The binder studied here, a nanobody, covers a patch of helices, strands and loops on ribosomal protein S18-alanine N-acetyltransferase from Oceanospirillaceae. Hydrophobic and polar side chains share this surface.

Target sequence: METSSSIKKRPIDCTVRFAQKSDLNDILRVEQTGYPFPWSQGVFQDCFKPNYYFLVLESSAIGLMGYSVVSNIVGEAHLLNICIDDKFREQGFGQYLLEQTIAHCISDACELMLLEVRVSNGSAIHLYQKLGFTELGIRKNYYPGEGGREDALVLQLPLIQTKIDERV

Starting nanobody: QVQLQESGGGLVQPGGSLRLSCAASGSVSRIYLMGWYRQPPGKQREWVATIFSSGTTSYADSVKGRFAISRDNAKNTVYLQMNDLKPEDTAVYYCNALQPNEDSWGQGTQVTVSS

Predicted starting complex, target first:
Amino acid sequence: METSSSIKKRPIDCTVRFAQKSDLNDILRVEQTGYPFPWSQGVFQDCFKPNYYFLVLESSAIGLMGYSVVSNIVGEAHLLNICIDDKFREQGFGQYLLEQTIAHCISDACELMLLEVRVSNGSAIHLYQKLGFTELGIRKNYYPGEGGREDALVLQLPLIQTKIDERV
Amino acid sequence: QVQLQESGGGLVQPGGSLRLSCAASGSVSRIYLMGWYRQPPGKQREWVATIFSSGTTSYADSVKGRFAISRDNAKNTVYLQMNDLKPEDTAVYYCNALQPNEDSWGQGTQVTVSS
């Protein structure tokens, strides 16, 4: 999943907060603009369980503009989905949402963020690499596609580690 | 390798202000975010604020509205403006910088809000 953020500026009035079940219809609408193989309502409903960070990007003037989903498994944060409404792409909103998502993971002491991205998705890969993600590997034939399955690039981002008495 | 040097700590009365500085030197071009952590007496180190290379900031709930993180790119220096200080803000404050293959920490600077 991707957003492109070659534009440096984002609206001052937008915010990121945890998703609520009342957001679900707007989330599904945005998902439909972003993916050839969108998540179902049931998949999004499962993301309200405690081990997920399900965040929305919104503006009081515009309403819901995007969302992100992270699964936290013992300090390993997996970015499962991130999407910006197609009307607001290329304006820096994807980068802002991703940065706020990373900050939530840092605040919860996650040690590592991981994601998979289609190898063909150059815009998303560029954004992730700009934010410090590096290549960990490739998962062959991971994504469905029109002419057959597509490889996923696996990227990682080490997060700030809390020190404990591990030194002499 | 990146070296970080904090300064600006000290003793202040409740309600007072301090400005912490963190100067980065060495291989600074690959830093993608910097931040502040603090370790209160007898407690684990906790996150305070982050600033991304884009200028985007984020804050722990306990300091929102009172603390502001900022950056001077020409000096490779990050600041933490701390206003309306409370006894609970007493801690050693550490600067951190992340690069793709490593993180770097300063030695810390003591902030004491008068008892």

Residues are numbered sequentially along each chain, not by an antibody scheme. The nanobody's CDR2 loop lies along the target helix bearing Y96, E99 and Q100, CDR1 meets target L131, G132 and L157, and CDR3 sits by target L159 and I160. All structures and outcomes here are computed, with no experiment behind them.

## Trial 1: F52R

In CDR2, F52 rests against target E99 and I102. What verdict describes the predicted effect of F52R on binding? Decline, and a large one.

The variant has no reliable placement on the target. Arginine could in principle pair with E99, but that apparently cannot replace the ring's packing. F52 stays.

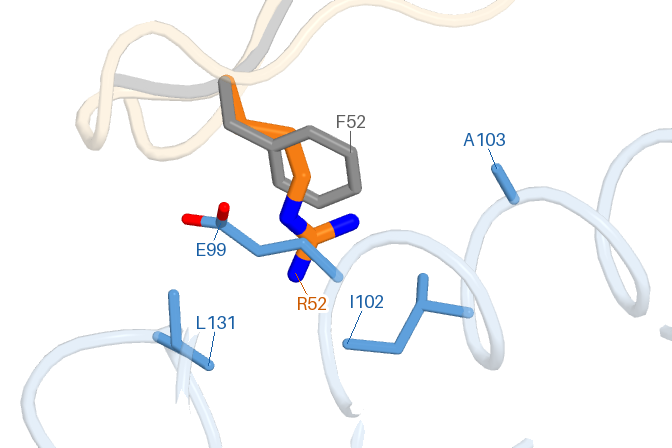
F52R is overlaid on the earlier pose near target E99 and I102, with the old side chain gray, the new one orange and target residues blue. Throughout, dashed lines are the polar contacts of just the one model drawn; some don't hold up in repeat predictions, and the text doesn't count them.

## Trial 2: S58T

S58, also in CDR2, only grazes target Q100 and A103. How would you expect S58T to affect binding? Very negatively, by the prediction.

No dependable pose emerges, and serine stays. The added methyl may crowd the helix, though such light contacts hardly explain so large a loss.

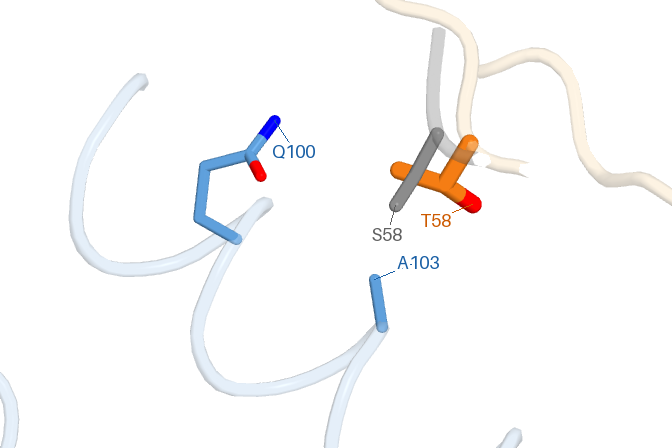
S58T is shown beside target Q100 and A103.

## Trial 3: T56E

T56 in CDR2 lies against target Y96 and E99 and hydrogen-bonds to the latter. Is T56E predicted to bind more strongly or more weakly than the working design? Far more weakly.

The complex becomes uncertain. Glutamate removes a hydrogen-bond donor and brings negative charge toward E99, which probably repels it. The substitution is dropped.

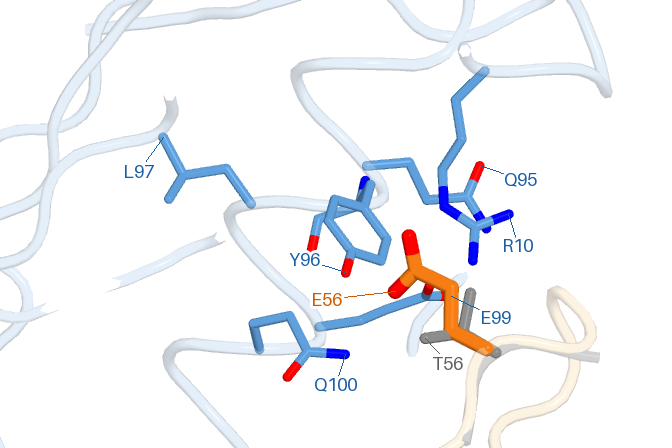
T56E is overlaid on the earlier pose near target Y96, E99 and Q100.

## Trial 4: D103Q

D103 in CDR3 brushes target Q161. What does D103Q bring to modelled binding? Improvement.

Q103 lies against target I160 and hydrogen-bonds to the backbone of Q161, although binder L33 loses contact with I160. A longer, neutral side chain that can donate hydrogen bonds seems to suit this loop. D103Q enters the working design.

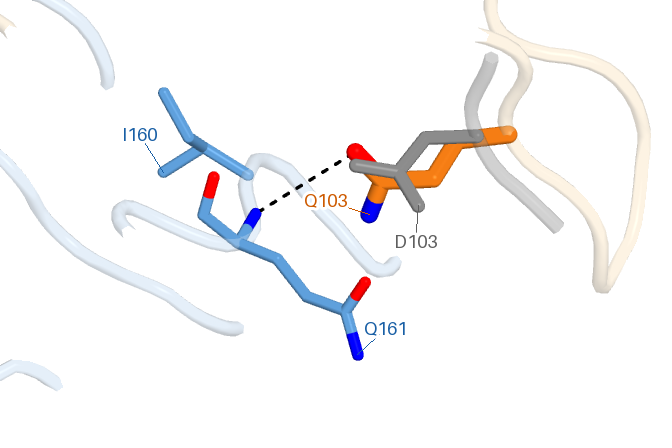
D103Q is shown with target I160 and Q161.

## Trial 5: T50K

T50 in CDR2 makes glancing contact with target I106. What impact should T50K have on binding? A strongly negative one is predicted.

The variant cannot be placed with confidence. A long, charged lysine probably finds little room or water beside the hydrophobic isoleucine. T50 remains.

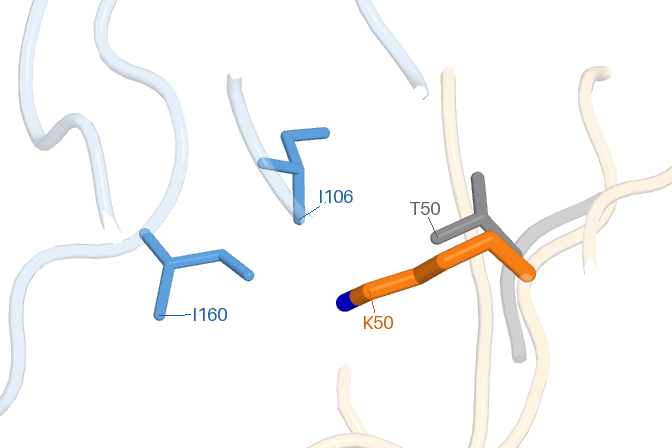
T50K is shown with target I106 and I160.

## Trial 6: F52N and S54N

In CDR2, F52 touches target E99 and I102, while S54 hydrogen-bonds to E99. Do F52N and S54N together make a stronger or a weaker predicted binder? A much weaker one.

The nanobody adopts a different pose, with both asparagines against target P158 and N52 hydrogen-bonded to the backbone of target G132. CDR2 seems to lose its hold on the helix, though neither substitution can be blamed alone. Both are dropped.

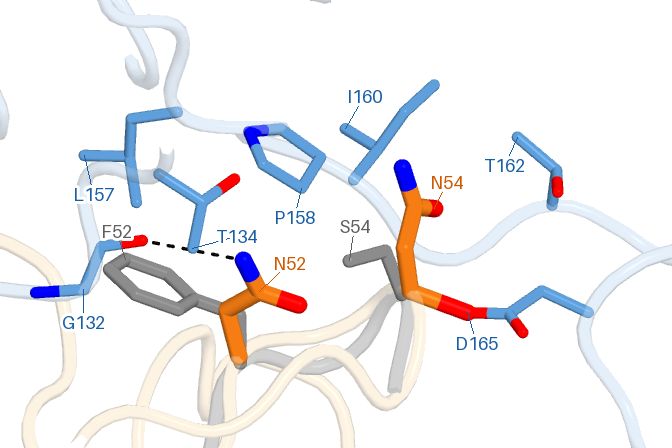
F52N and S54N are shown near target G132 and P158, with the old binder overlaid on the new pose.

## Trial 7: P100Y

P100 in CDR3 just reaches target G132 and T134. Which word sums up the computed effect of P100Y on binding? Decline.

The tyrosine settles against T134, and binder L98 gains contact with target L157, so the contacts do not explain the loss. Perhaps proline's rigidity holds CDR3 in a useful shape. P100 stays.

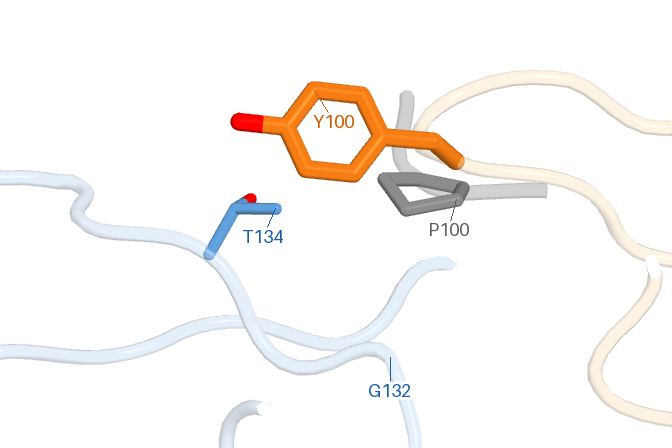
P100Y is shown with target G132 and T134.

## Trial 8: P100I and N101S

Binder P100 skims target G132 and T134, while its neighbor N101 rests on T134 and hydrogen-bonds to it. How would you describe the impact of P100I with N101S? Negative for predicted binding.

I100 scarcely reaches T134, and S101 only brushes target P158. Losing proline may again loosen the loop, but this trial cannot separate the two substitutions. Neither is kept.

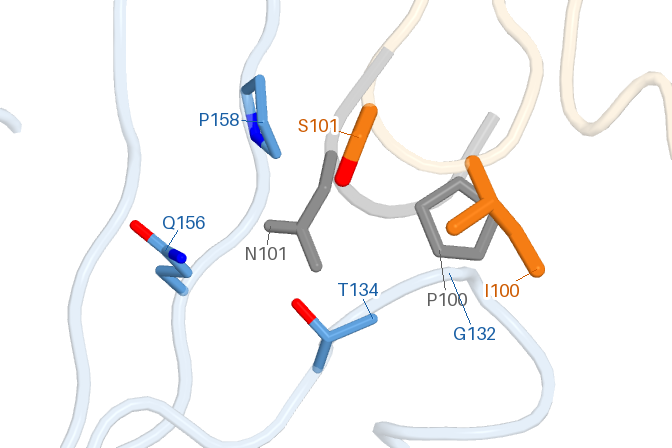
P100I and N101S are shown near target G132, T134 and P158.

## Trial 9: N101D

N101D turns the CDR3 amide that hydrogen-bonds to target T134 into a carboxylate. Stronger or weaker than the working design? Neither; it is predicted to bind about equally.

D101 keeps no consistent contact with the target, suggesting that the bond to T134 contributes little. The working design retains N101.

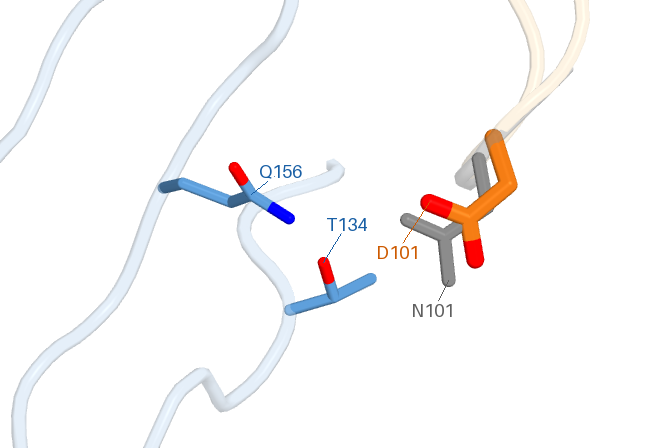
N101D is shown with target T134 and Q156.

## Trial 10: T56S and L98F

T56 in CDR2 contacts target Y96 and E99, hydrogen-bonding to E99, and L98 in CDR3 leans on target L159. What is the predicted binding consequence of T56S with L98F? Improvement.

S56 keeps the hydrogen bond and the Y96 contact but no longer packs against E99, while F98 still meets L159. Serine preserves the hydroxyl with less bulk, and phenylalanine may cover the leucine better. Either could account for the gain, and both are carried forward.

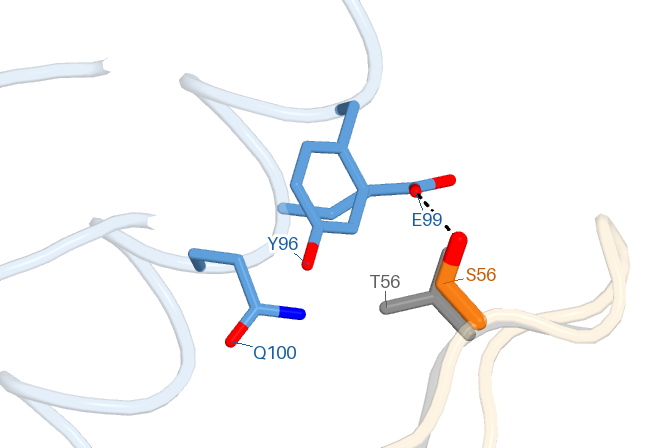
T56S is shown with target Y96, E99 and Q100.

## Trial 11: T57G

T57 in CDR2 hydrogen-bonds to target Q100 through its own backbone. How is T57G expected to affect binding? Negatively, most likely.

G57 loses the bond and only grazes Q100. Glycine has the same backbone groups, but its flexibility probably leaves them less well positioned. T57 is retained.

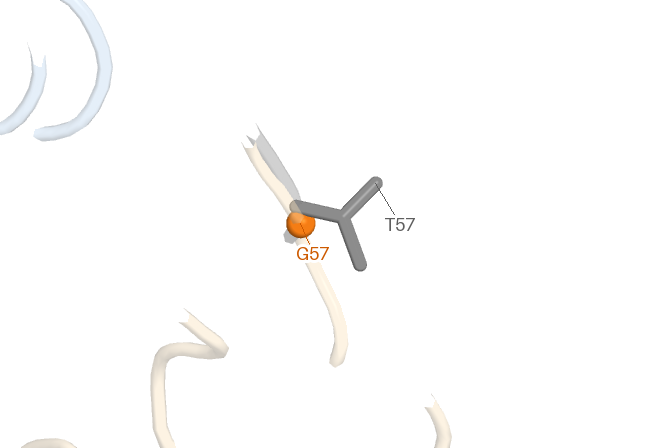
T57G is shown with no target residue close enough to draw.

## Trial 12: Q103E

In the working design, Q103 of CDR3 now hydrogen-bonds to the backbone of target L159 and lies against I160. Does Q103E strengthen or weaken modelled binding? It weakens it greatly.

E103 makes only faint contact with target I160 and Q161, and binder N101 loses its bond to target T134. Glutamate has glutamine's length but, like the original aspartate, is charged and cannot donate a hydrogen bond. The neutral amide therefore seems to matter, and Q103 stays.

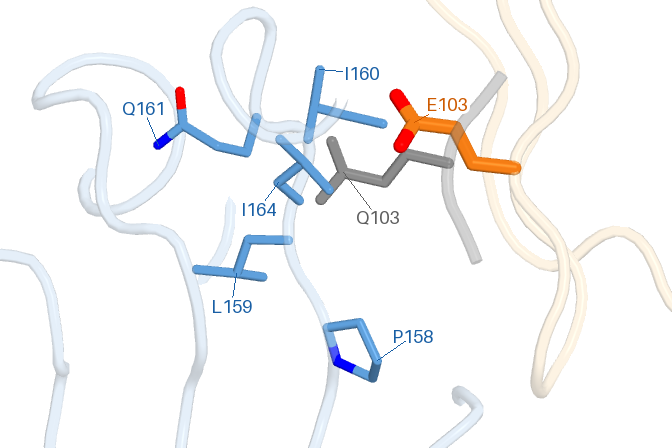
Q103E is shown near target L159, I160 and Q161.

## Trial 13: Y32F

Y32 in CDR1 nestles against target L131, G132 and L157. What verdict fits the predicted binding effect of Y32F? Improvement.

F32 touches the same residues, so no new contact explains the gain. This largely nonpolar spot may prefer a ring with no hydroxyl to bury. Y32F joins the working design.

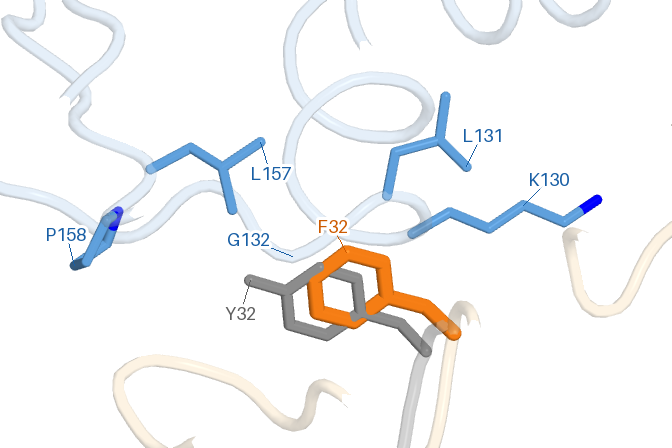
Y32F is shown near target L131, G132 and L157.

## Trial 14: N101P

N101 in CDR3 still touches and hydrogen-bonds to target T134. How would you rate the impact of N101P on computed binding? Sharply negative.

The pose shifts, and P101 meets target P158. Binder Y37, R45 and F98 gain contacts with target T162, I164 and I160, respectively, but binder F32 leaves target L157 and binder Q103 loses its bond to target L159. Since aspartate gives up T134 at little cost, the likelier cause is proline reshaping the loop. N101 stays.

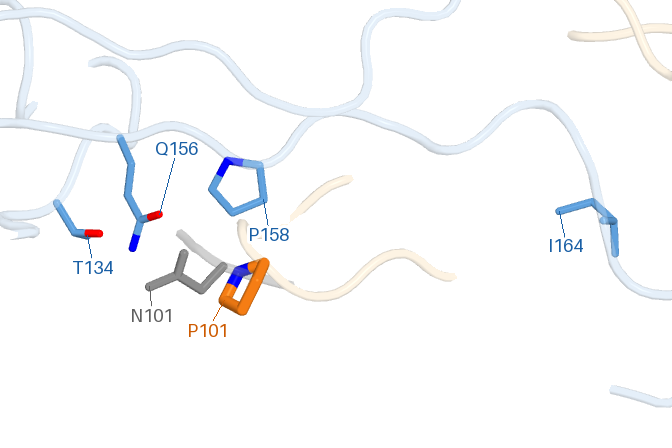
N101P is shown near target T134, Q156 and P158.

## Trial 15: F52Y and S56T

In CDR2, F52 covers target E99, I102 and A103, while S56 touches target Y96 and hydrogen-bonds to E99. Is the variant with F52Y and S56T a stronger or a weaker binder? A far weaker one, the prediction says.

No trustworthy pose results. Threonine at 56 is compatible with earlier poses, so suspicion falls on tyrosine's hydroxyl crowding the helix, although F52Y is never tested alone. Neither substitution is kept.

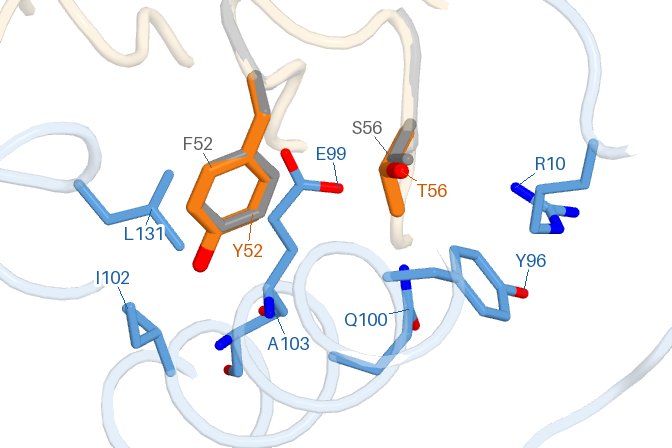
F52Y and S56T are overlaid on the earlier pose near target Y96, E99, I102 and A103.

## What this target wants

The best design carries Y32F, T56S, L98F and D103Q. It is predicted to bind far better than the starting nanobody, with a confidently modelled interface.

Final sequence: QVQLQESGGGLVQPGGSLRLSCAASGSVSRIFLMGWYRQPPGKQREWVATIFSSGSTSYADSVKGRFAISRDNAKNTVYLQMNDLKPEDTAVYYCNAFQPNEQSWGQGTQVTVSS

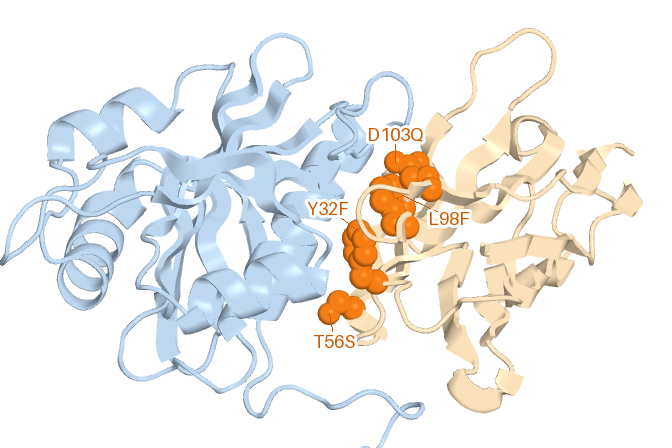
The whole final complex shows the target in pale blue and the binder in pale orange, with side chains that differ from the start as orange spheres.

Along the target helix, the predictions favor phenylalanine at binder position 52, small hydroxyl side chains at 54 and 56 to hydrogen-bond with target E99, and threonine over glycine at 57, whose backbone engages target Q100. Framework W47, never varied, rests on target I106 and S107.

Across the rest of the site, they favor phenylalanine at binder 32 against target L131, G132 and L157, a hydrophobic side chain at 98 against target L159, and neutral glutamine at 103 to bond with the target backbone. Binder 100 does best as proline, while 101 accepts asparagine or aspartate.

The predictions argue against acidic residues at binder 56 or 103, lysine at 50, arginine at 52 and proline at 101. Added bulk in CDR2 also looks risky, even a single methyl group at 58.